The target was TsaE, a tRNA threonylcarbamoyladenosine biosynthesis protein from unclassified Elusimicrobiota.

Target sequence: MAEKLKFKKKNLFITSNPSETIKLGKKIAKRLRPGDIIFLYGELGAGKTTLIKGIARGLGIKKLIISPSFVLVKEYPQKNFFHIDLYRIKDFDFLMSGLNEYLSKKNIVAIEWAEKIENLVKPEKNIIKIKINLKENEKREISVETN

Starting minibinder sequence: ELVFELELRASEKEAIKRLKELIEEYEKKYPPEKYSSNFSLIVLEDEETKKDYYIIRIRVKEIKKQ

Modelled complex:
């Protein structure tokens, strides 16, 4: 059976290793709908890309390379999925001029380092905020908040 | 705005290596104090072969802020 992860407005999860973080990403993917925008927050190495790997696998993307910190956008247009990493971005007007193409009603867009652009995305969009905090013993505290 | 695209029928590891080389090349040619650069890796599946292939897309724009 598939026991669906039930999302409240705010949810908190603890993972103890990358495999558990990937499994959580797969569960989150089952609740995603076309047009959802995922904002990911957390320090470098906290597990943002690992969670996105799980989300992508849950959306049917079988191979997902780990995004190096300098890769800006990975596009999976045949799956309507876009993975954006803002780590290196400095010109947000130039980014936003292209970003609207990705933020369509049929696409799911995952954005790492989303604090850099959260004020530039229209508030009526379906935004899922995911914060990953590194904890002791390699655990991750992962909060998921929907608007 | 300048746009460069490179289609690669290669492994994902090779596509990433080429992307890293292109990023280094473009950041030297278009320094970030004068230019904004966006780098994309587009992952596609060939309908006939069912194998992945990649497009590297680079967009460069001169910064002309007030």
């Amino acid at each position: 059976m598939a026991e669906k992860l039930k999302f409240k407005k705010k949810n908190l999860f603890i993972t103890s290793n990358p495999s558990e973080t990937i499994k959580l990403g797969k569960k989150i993917a089952k609740r995603l709908r076309p047009g959802d925008i995922i904002f990911l927050y957390g320090e470098l190495g906290a597990g943002k890309t690992t969670l996105i790997k799980g989300i992508a696998r849950g959306l049917g993307i079988k191979k997902l390379i780990i995004s190096p910190s300098f890769v800006l956008v990975k596009e999976y247009p045949q799956k309507n999925f876009f993975h954006i990493d803002l780590y290196r971005i400095k010109d947000f007007d130039f980014l936003m001029s292209g970003l609207n193409e990705y933020l369509s009603k049929k696409n799911i867009v995952a954005i790492e380092w989303a604090e850099k652009i959260e004020n530039l995305v229209k508030p009526e969009k379906n935004i899922i905020k995911i914060k990953i905090n590194l904890k002791e013993n390699e655990k991750r505290e992962i909060s998921v908040e929907t608007n | 705005e300048l746009v460069f695209e490179l289609e690669l029928r290669a492994s994902e590891k090779e596509a990433i290596k080429r992307l890293k080389e292109l990023i280094e090349e473009y950041e030297k040619k278009y320094p970030p104090e004068k230019y904004s650069s966006n780098f994309s890796l587009i992952v596609l599946e060939d309908e006939e072969t069912k194998k992945d292939y990649y497009i590297i897309r680079i967009r460069v724009k001169e910064i002309k802020k007030q």

All structures and binding effects described here were computed, and none was measured.

## Step 1: L19Y

The L19Y variant was predicted to bind the target worse than the starting sequence. L19, in the binder's first helix, had rested against target V71, whereas the tyrosine variant could not be placed on the target with confidence. A large polar ring may have been a poor substitute in this aliphatic contact. The starting design remained the parent sequence.

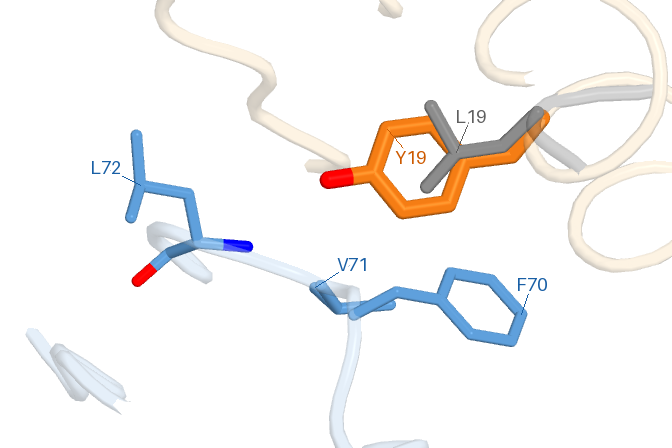
L19Y overlaid on the parent's pose near target F70, V71 and L72, with the old side chain gray, the new one orange and target residues blue. The close-ups each come from a single predicted structure, whose polar contacts are dashed; a bond that most other predictions lack is treated as absent in the text.

## Step 2: R57Y

Relative to the parent sequence, R57Y was predicted to be detrimental to binding. From the binder's third strand, R57 had formed a salt bridge with target E75 and a hydrogen bond to target Y102. The variant had no reliable binding geometry, plausibly because tyrosine could not supply the positive charge that complemented the glutamate. Arginine was retained.

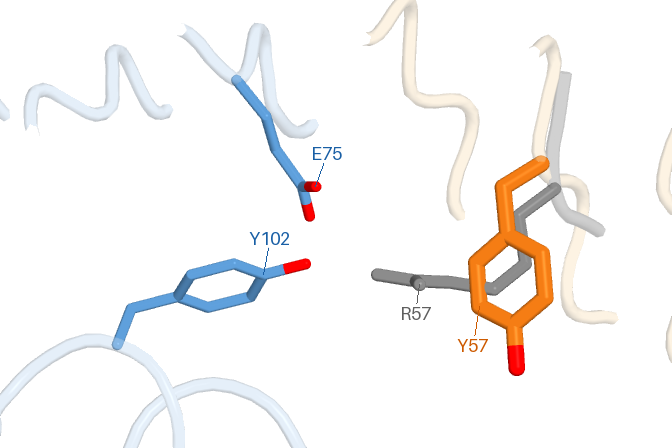
R57Y with target E75 and Y102.

## Step 3: I42Y

Predicted affinity for the target was reduced after I42Y. In the binder's second strand, I42 had packed against target E75 and P77. Isoleucine is compact and favors extended backbones, so it may have fitted here better than a long aromatic group, although the variant's placement was too uncertain to show this. The substitution was discarded.

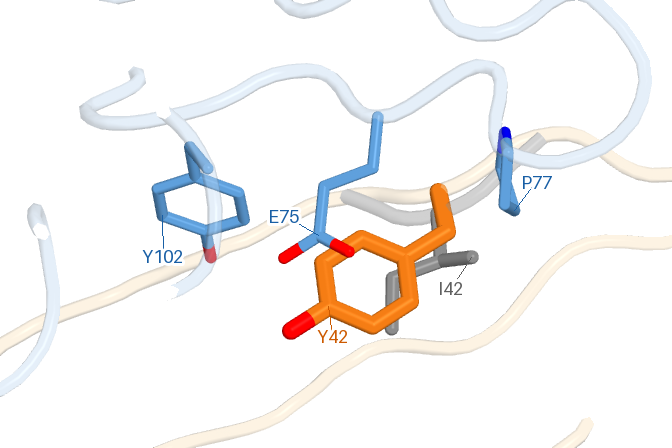
I42Y overlaid on the parent's pose, with target E75, P77 and Y102.

## Step 4: N38L

The N38L variant was predicted to bind far better. Both asparagine and leucine at this second-strand position lay against target L72 and F94, so the chemistry changed while the partners stayed the same. Burying an amide against nonpolar groups sacrifices hydrogen bonds to water, and leucine probably offered hydrophobic packing without that cost. A salt bridge also appeared between binder E45 and target K62. This variant became the parent sequence.

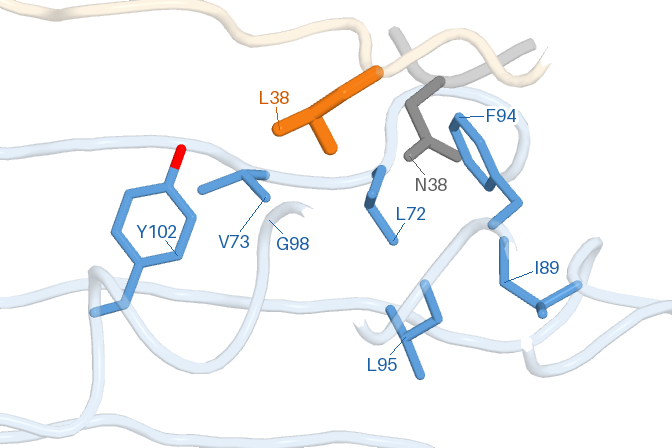
N38L with target L72, V73, I89, F94, L95, G98 and Y102.

## Step 5: L19Y

Repeated on the parent sequence carrying N38L, L19Y was again predicted to be detrimental. This time the tyrosine could be seen contacting target V71, as leucine had. Binder L41 and Y54 gained packing against target I65, but binder L38 lost its contact with target F94, suggesting that the larger ring was accommodated by shifting the interface. Leucine was kept.

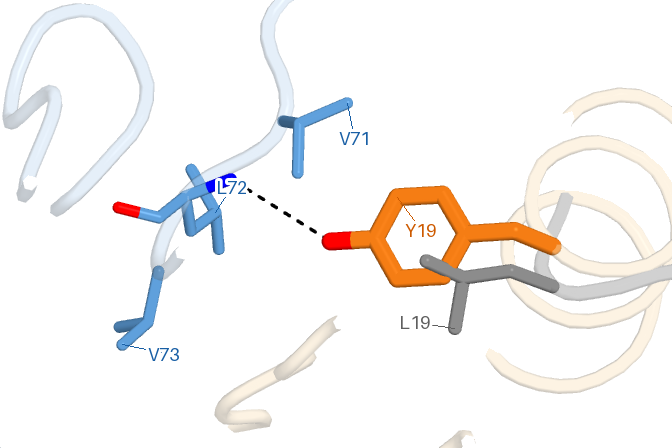
L19Y with target V71, L72 and V73.

## Step 6: E12L

Computed affinity fell sharply after E12L. In the binder's first helix, E12 had combined a salt bridge to target K63 with packing against target I65. Leucine could in principle supply the packing but not the charge, and no dependable bound arrangement emerged. The ion pair therefore seemed important, and glutamate stayed.

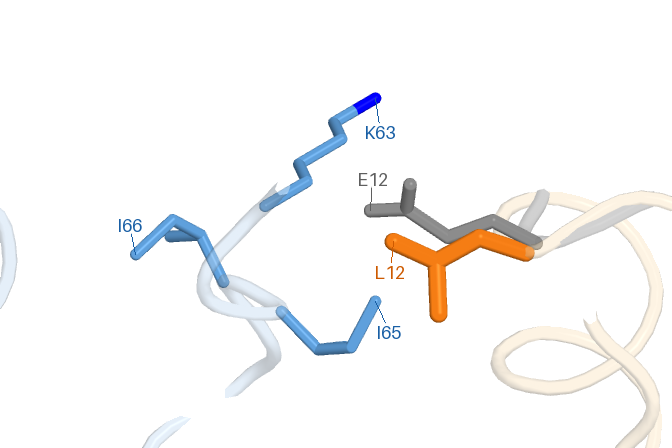
E12L overlaid on the parent's pose, with target K63, I65 and I66.

## Step 7: K20E

The K20E variant was predicted to bind better. K20, in the binder's first helix, had packed against target F70, whereas glutamate only grazed target P68 and S69. These contacts did not explain the gain, though the charge reversal may have suited a lysine-rich target. K20E joined N38L in the parent sequence.

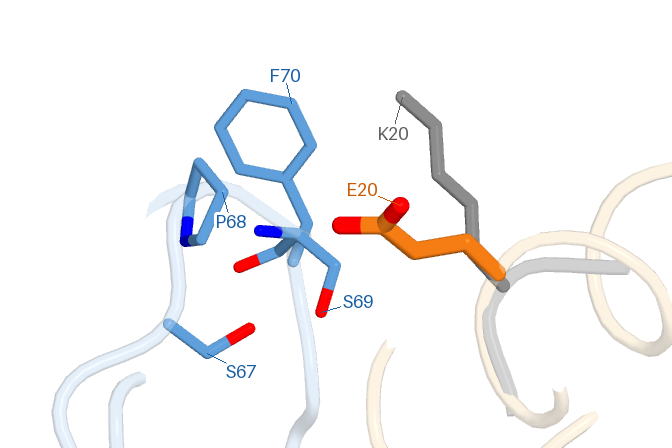
K20E with target S67, P68, S69 and F70.

## Step 8: I16Y

I16Y was predicted to be strongly detrimental relative to the parent sequence. This first-helix isoleucine had contacted target I65 and S67. Tyrosine packed against target I65 and V71 and formed a hydrogen bond to target K74. Elsewhere, however, binder E12 lost its salt bridge with target K63, and binder E1 and R59 parted from target F94. The bulky ring apparently made its local contacts at the expense of the wider fit, and it was not adopted.

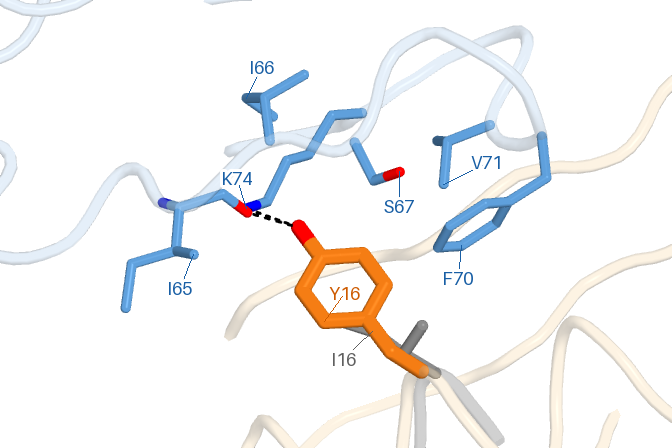
I16Y with target I65, I66, S67, F70, V71 and K74.

## Step 9: E1H

Modelled affinity was essentially unchanged after E1H. The binder's N-terminal glutamate had leaned on target F94, while histidine found no persistent partner. Chain ends are often mobile, and this contact had probably contributed little. The parent sequence kept E1.

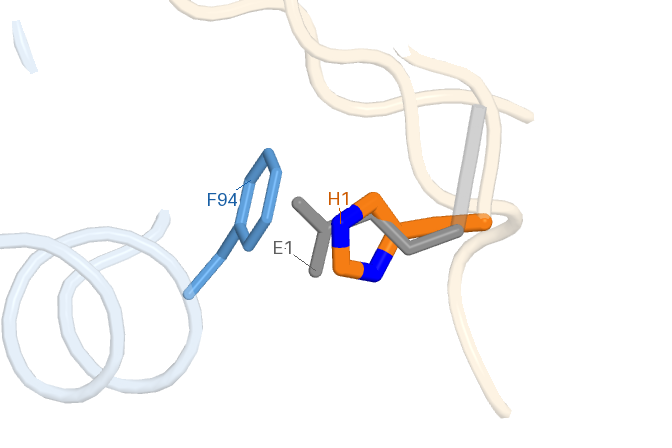
E1H with target F94.

## Step 10: F39A

The F39A variant was expected to bind worse. In the binder's second strand, F39 had made main-chain hydrogen bonds with target L72 and V73. Alanine kept only the pairing with V73, although binder V43 gained a contact with target I65. Since the lost bond belonged to the backbone, the phenyl ring presumably acted indirectly, perhaps by holding the strand in position. Phenylalanine was retained.

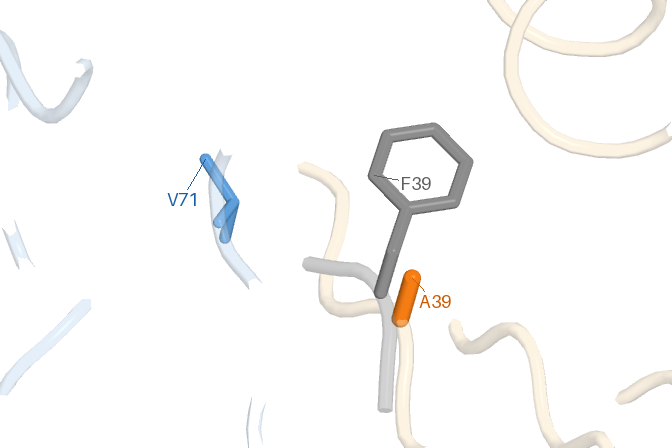
F39A with target V71.

## Step 11: K61P

Relative to the parent sequence, K61P was predicted to be beneficial. Lysine in this binder loop had lain against target F94, whereas proline settled against target M96 and S97. Binder S36 also changed partners, leaving target D91 to pack against F92 and D93 and hydrogen-bond to the D93 backbone, while binder E1 lost contact with target F94.

Proline restricts the backbone and presents a compact nonpolar ring, and either property could have favored this rearrangement. The substitution was carried forward, making the parent sequence N38L+K20E+K61P.

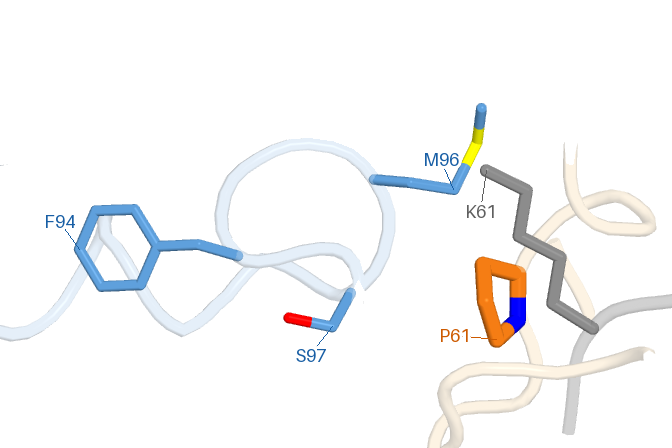
K61P with target F94, M96 and S97.

## Step 12: F39W

Predicted affinity was greatly reduced after F39W. The second strand's main-chain bond to target V73 survived, and binder E20 gained packing against target P68. Binder S36, however, gave up target F92 and D93, including the backbone hydrogen bond, for a contact with F94. The larger indole may have disturbed the binder's own packing and displaced the adjacent loop. With alanine also unfavorable, the position appeared to need a side chain of particular size, and F39 stayed.

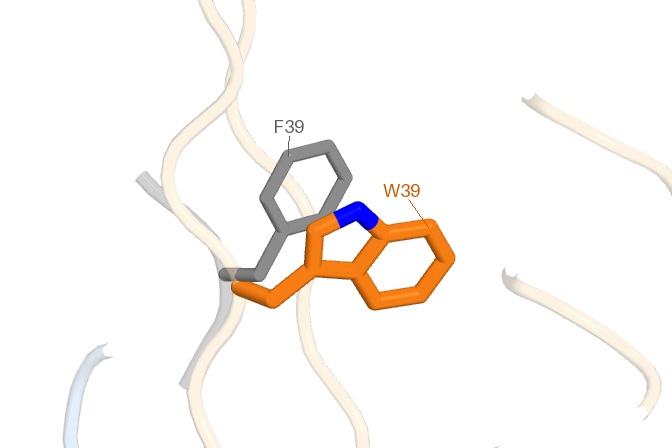
F39W, with no target residue close enough to be drawn.

## Step 13: E62D

The E62D variant was predicted to bind about as well as the parent sequence. Either acid at this binder loop position merely brushed target M96. Shortening a peripheral side chain while conserving its charge apparently changed little, and the substitution was not taken up.

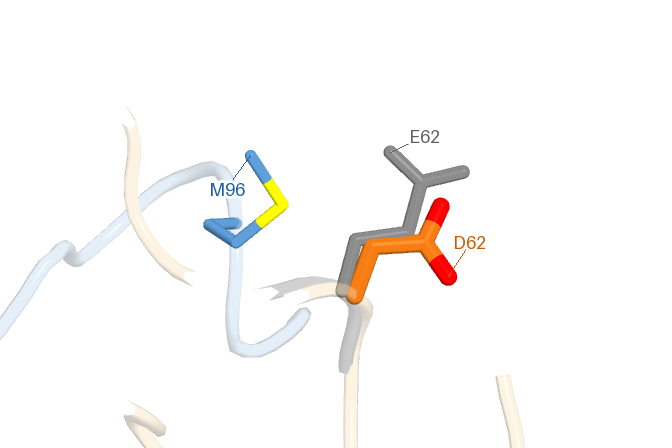
E62D with target M96.

## Step 14: E45L

E45L was computed to be roughly neutral for binding. This second-strand residue hydrogen-bonded to target Q78 through its backbone, which leucine did as well. The salt bridge to target K62 seen in step 4 was no longer among the parent's contacts, so the carboxylate probably had little to contribute. The parent sequence was unchanged.

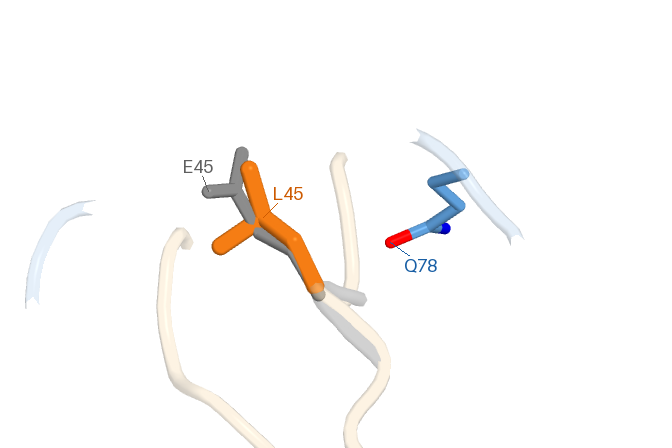
E45L with target Q78.

## Step 15: Y54A

Modelled affinity dropped steeply after Y54A. Y54, in the binder's third strand, had only a glancing contact with target I65, and alanine had no lasting one. Binder E12 exchanged its salt bridge with target K63 for one with K74 and a hydrogen bond to Y76. Binder S36 lost its packing against target F92 and its bond to the D93 backbone. Such dispersed changes suggested that the tyrosine supported the binder's shape, and it was kept.

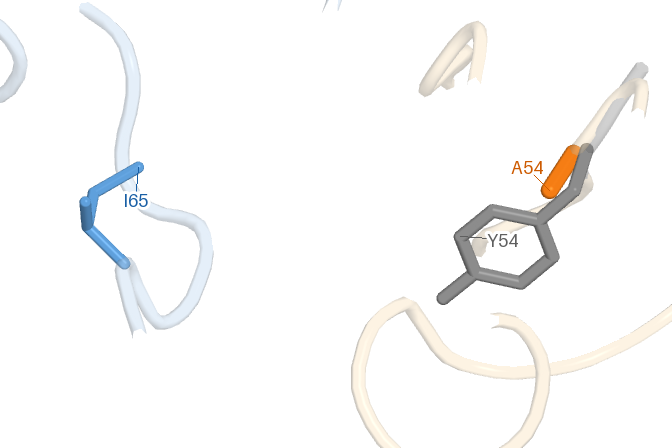
Y54A with target I65.

## Step 16: R59G

The R59G variant was predicted to bind far worse. R59, also in the third strand, had formed a salt bridge with target E101, and glycine made no stable contact in its place. Binder S36 and L38 both lost target F92, and S36 lost its bond to the backbone of target D93. Removal of the charge and loosening of the strand by glycine could both have contributed. Arginine remained.

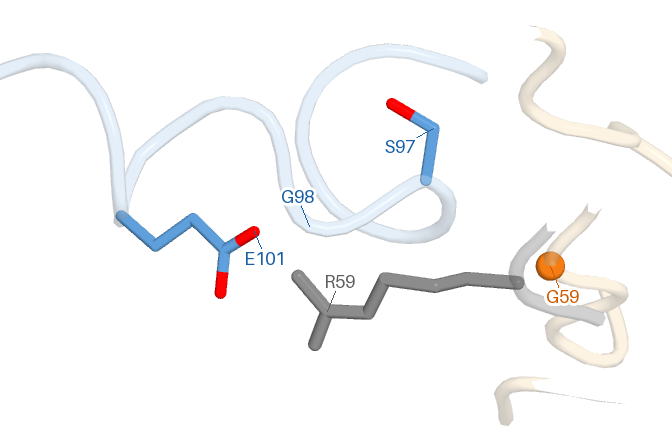
R59G with target S97, G98 and E101.

## Step 17: S37K

S37K was predicted to be highly detrimental relative to the parent sequence. Serine, in the binder loop just before the second strand, had lightly touched target L72 and F92. Lysine held no steady contact, and the neighboring S36 lost its interactions with target F92 and D93. A long, charged side chain was probably hard to accommodate beside this nonpolar patch. The substitution was dropped.

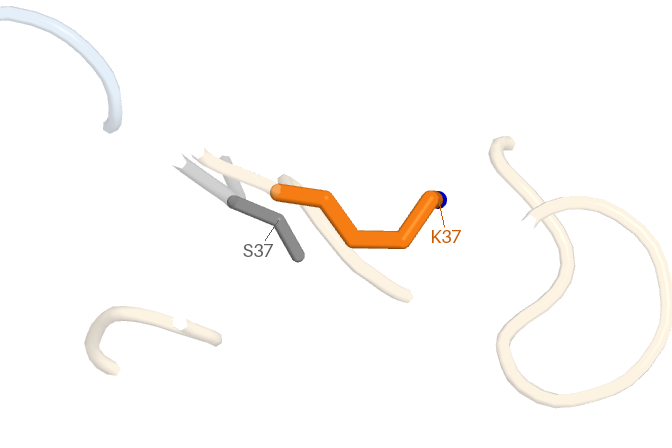
S37K, with no target residue near enough to be shown.

## Step 18: P61M

Computed affinity was much lower after P61M. Methionine did not maintain the binder loop's packing against target M96 and S97. Binder S36 and L38 again separated from target F92, and the bond from S36 to the backbone of target D93 disappeared. Both flexible residues at position 61, lysine and methionine, had thus fared worse than proline, implying that its shape or rigidity mattered more than hydrophobicity alone. Proline was retained.

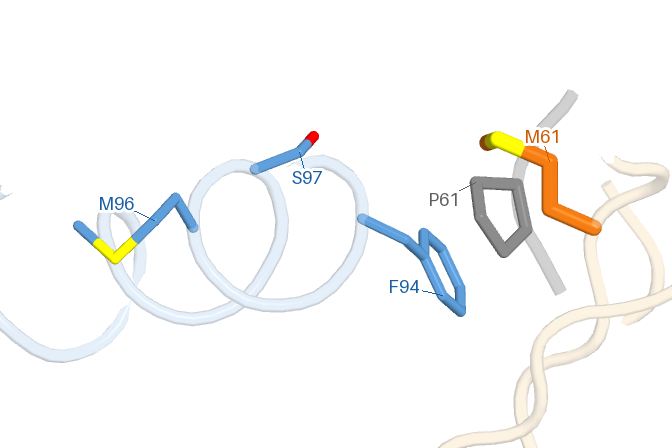
P61M with target F94, M96 and S97.

## The resulting design and the target's preferences

The best design was N38L+K20E+K61P, which had a confidently modelled interface and was predicted to bind far better than the starting sequence.

Final sequence: ELVFELELRASEKEAIKRLEELIEEYEKKYPPEKYSSLFSLIVLEDEETKKDYYIIRIRVPEIKKQ

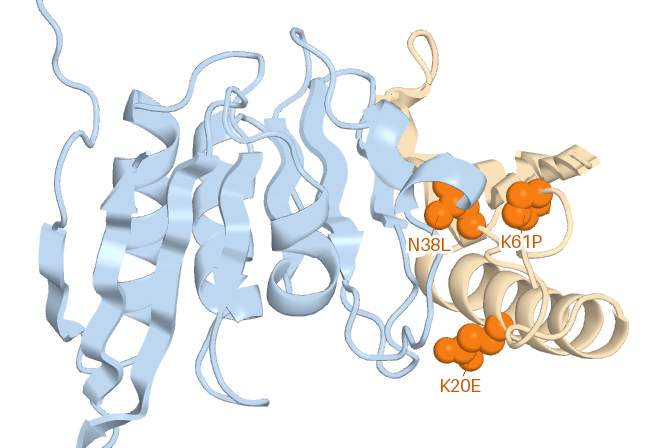
The final complex, with the target pale blue, the binder pale orange and the side chains that differ from the start as orange spheres.

The predictions favored a binder built around strand pairing, with the backbones of binder F39, L41 and V43 bonded to target V73 and E75. Beside this pairing, they favored a nonpolar residue at binder position 38, where leucine ultimately contacted target L72, F92, S97, G98 and L99. Aliphatic side chains were preferred to tyrosine at binder positions 16, 19 and 42, which faced target I65, V71 and the E75 and P77 surface, respectively.

Complementary charges were favored around that core, with binder E12 opposite target K63, binder R57 opposite target E75 and binder R59 opposite target E101. Glutamate was preferred to lysine at binder position 20, and in the final complex it hydrogen-bonded to target S69.

Near target residues 92 to 97, the predictions favored a small serine at binder position 37 and a rigid proline at 61. The contacts of binder S36 with target F92 and D93 were lost in several of the poorest variants, although S36 itself was never substituted. Binder F39 and Y54 appeared to give structural support despite little side-chain contact with the target, while positions 1, 45 and 62 tolerated the substitutions tried. On these predictions, the changes to avoid were adding aromatic bulk at aliphatic contacts, removing the charges at 12, 57 and 59, resizing the supporting aromatics, and placing long, flexible side chains at 37 or 61.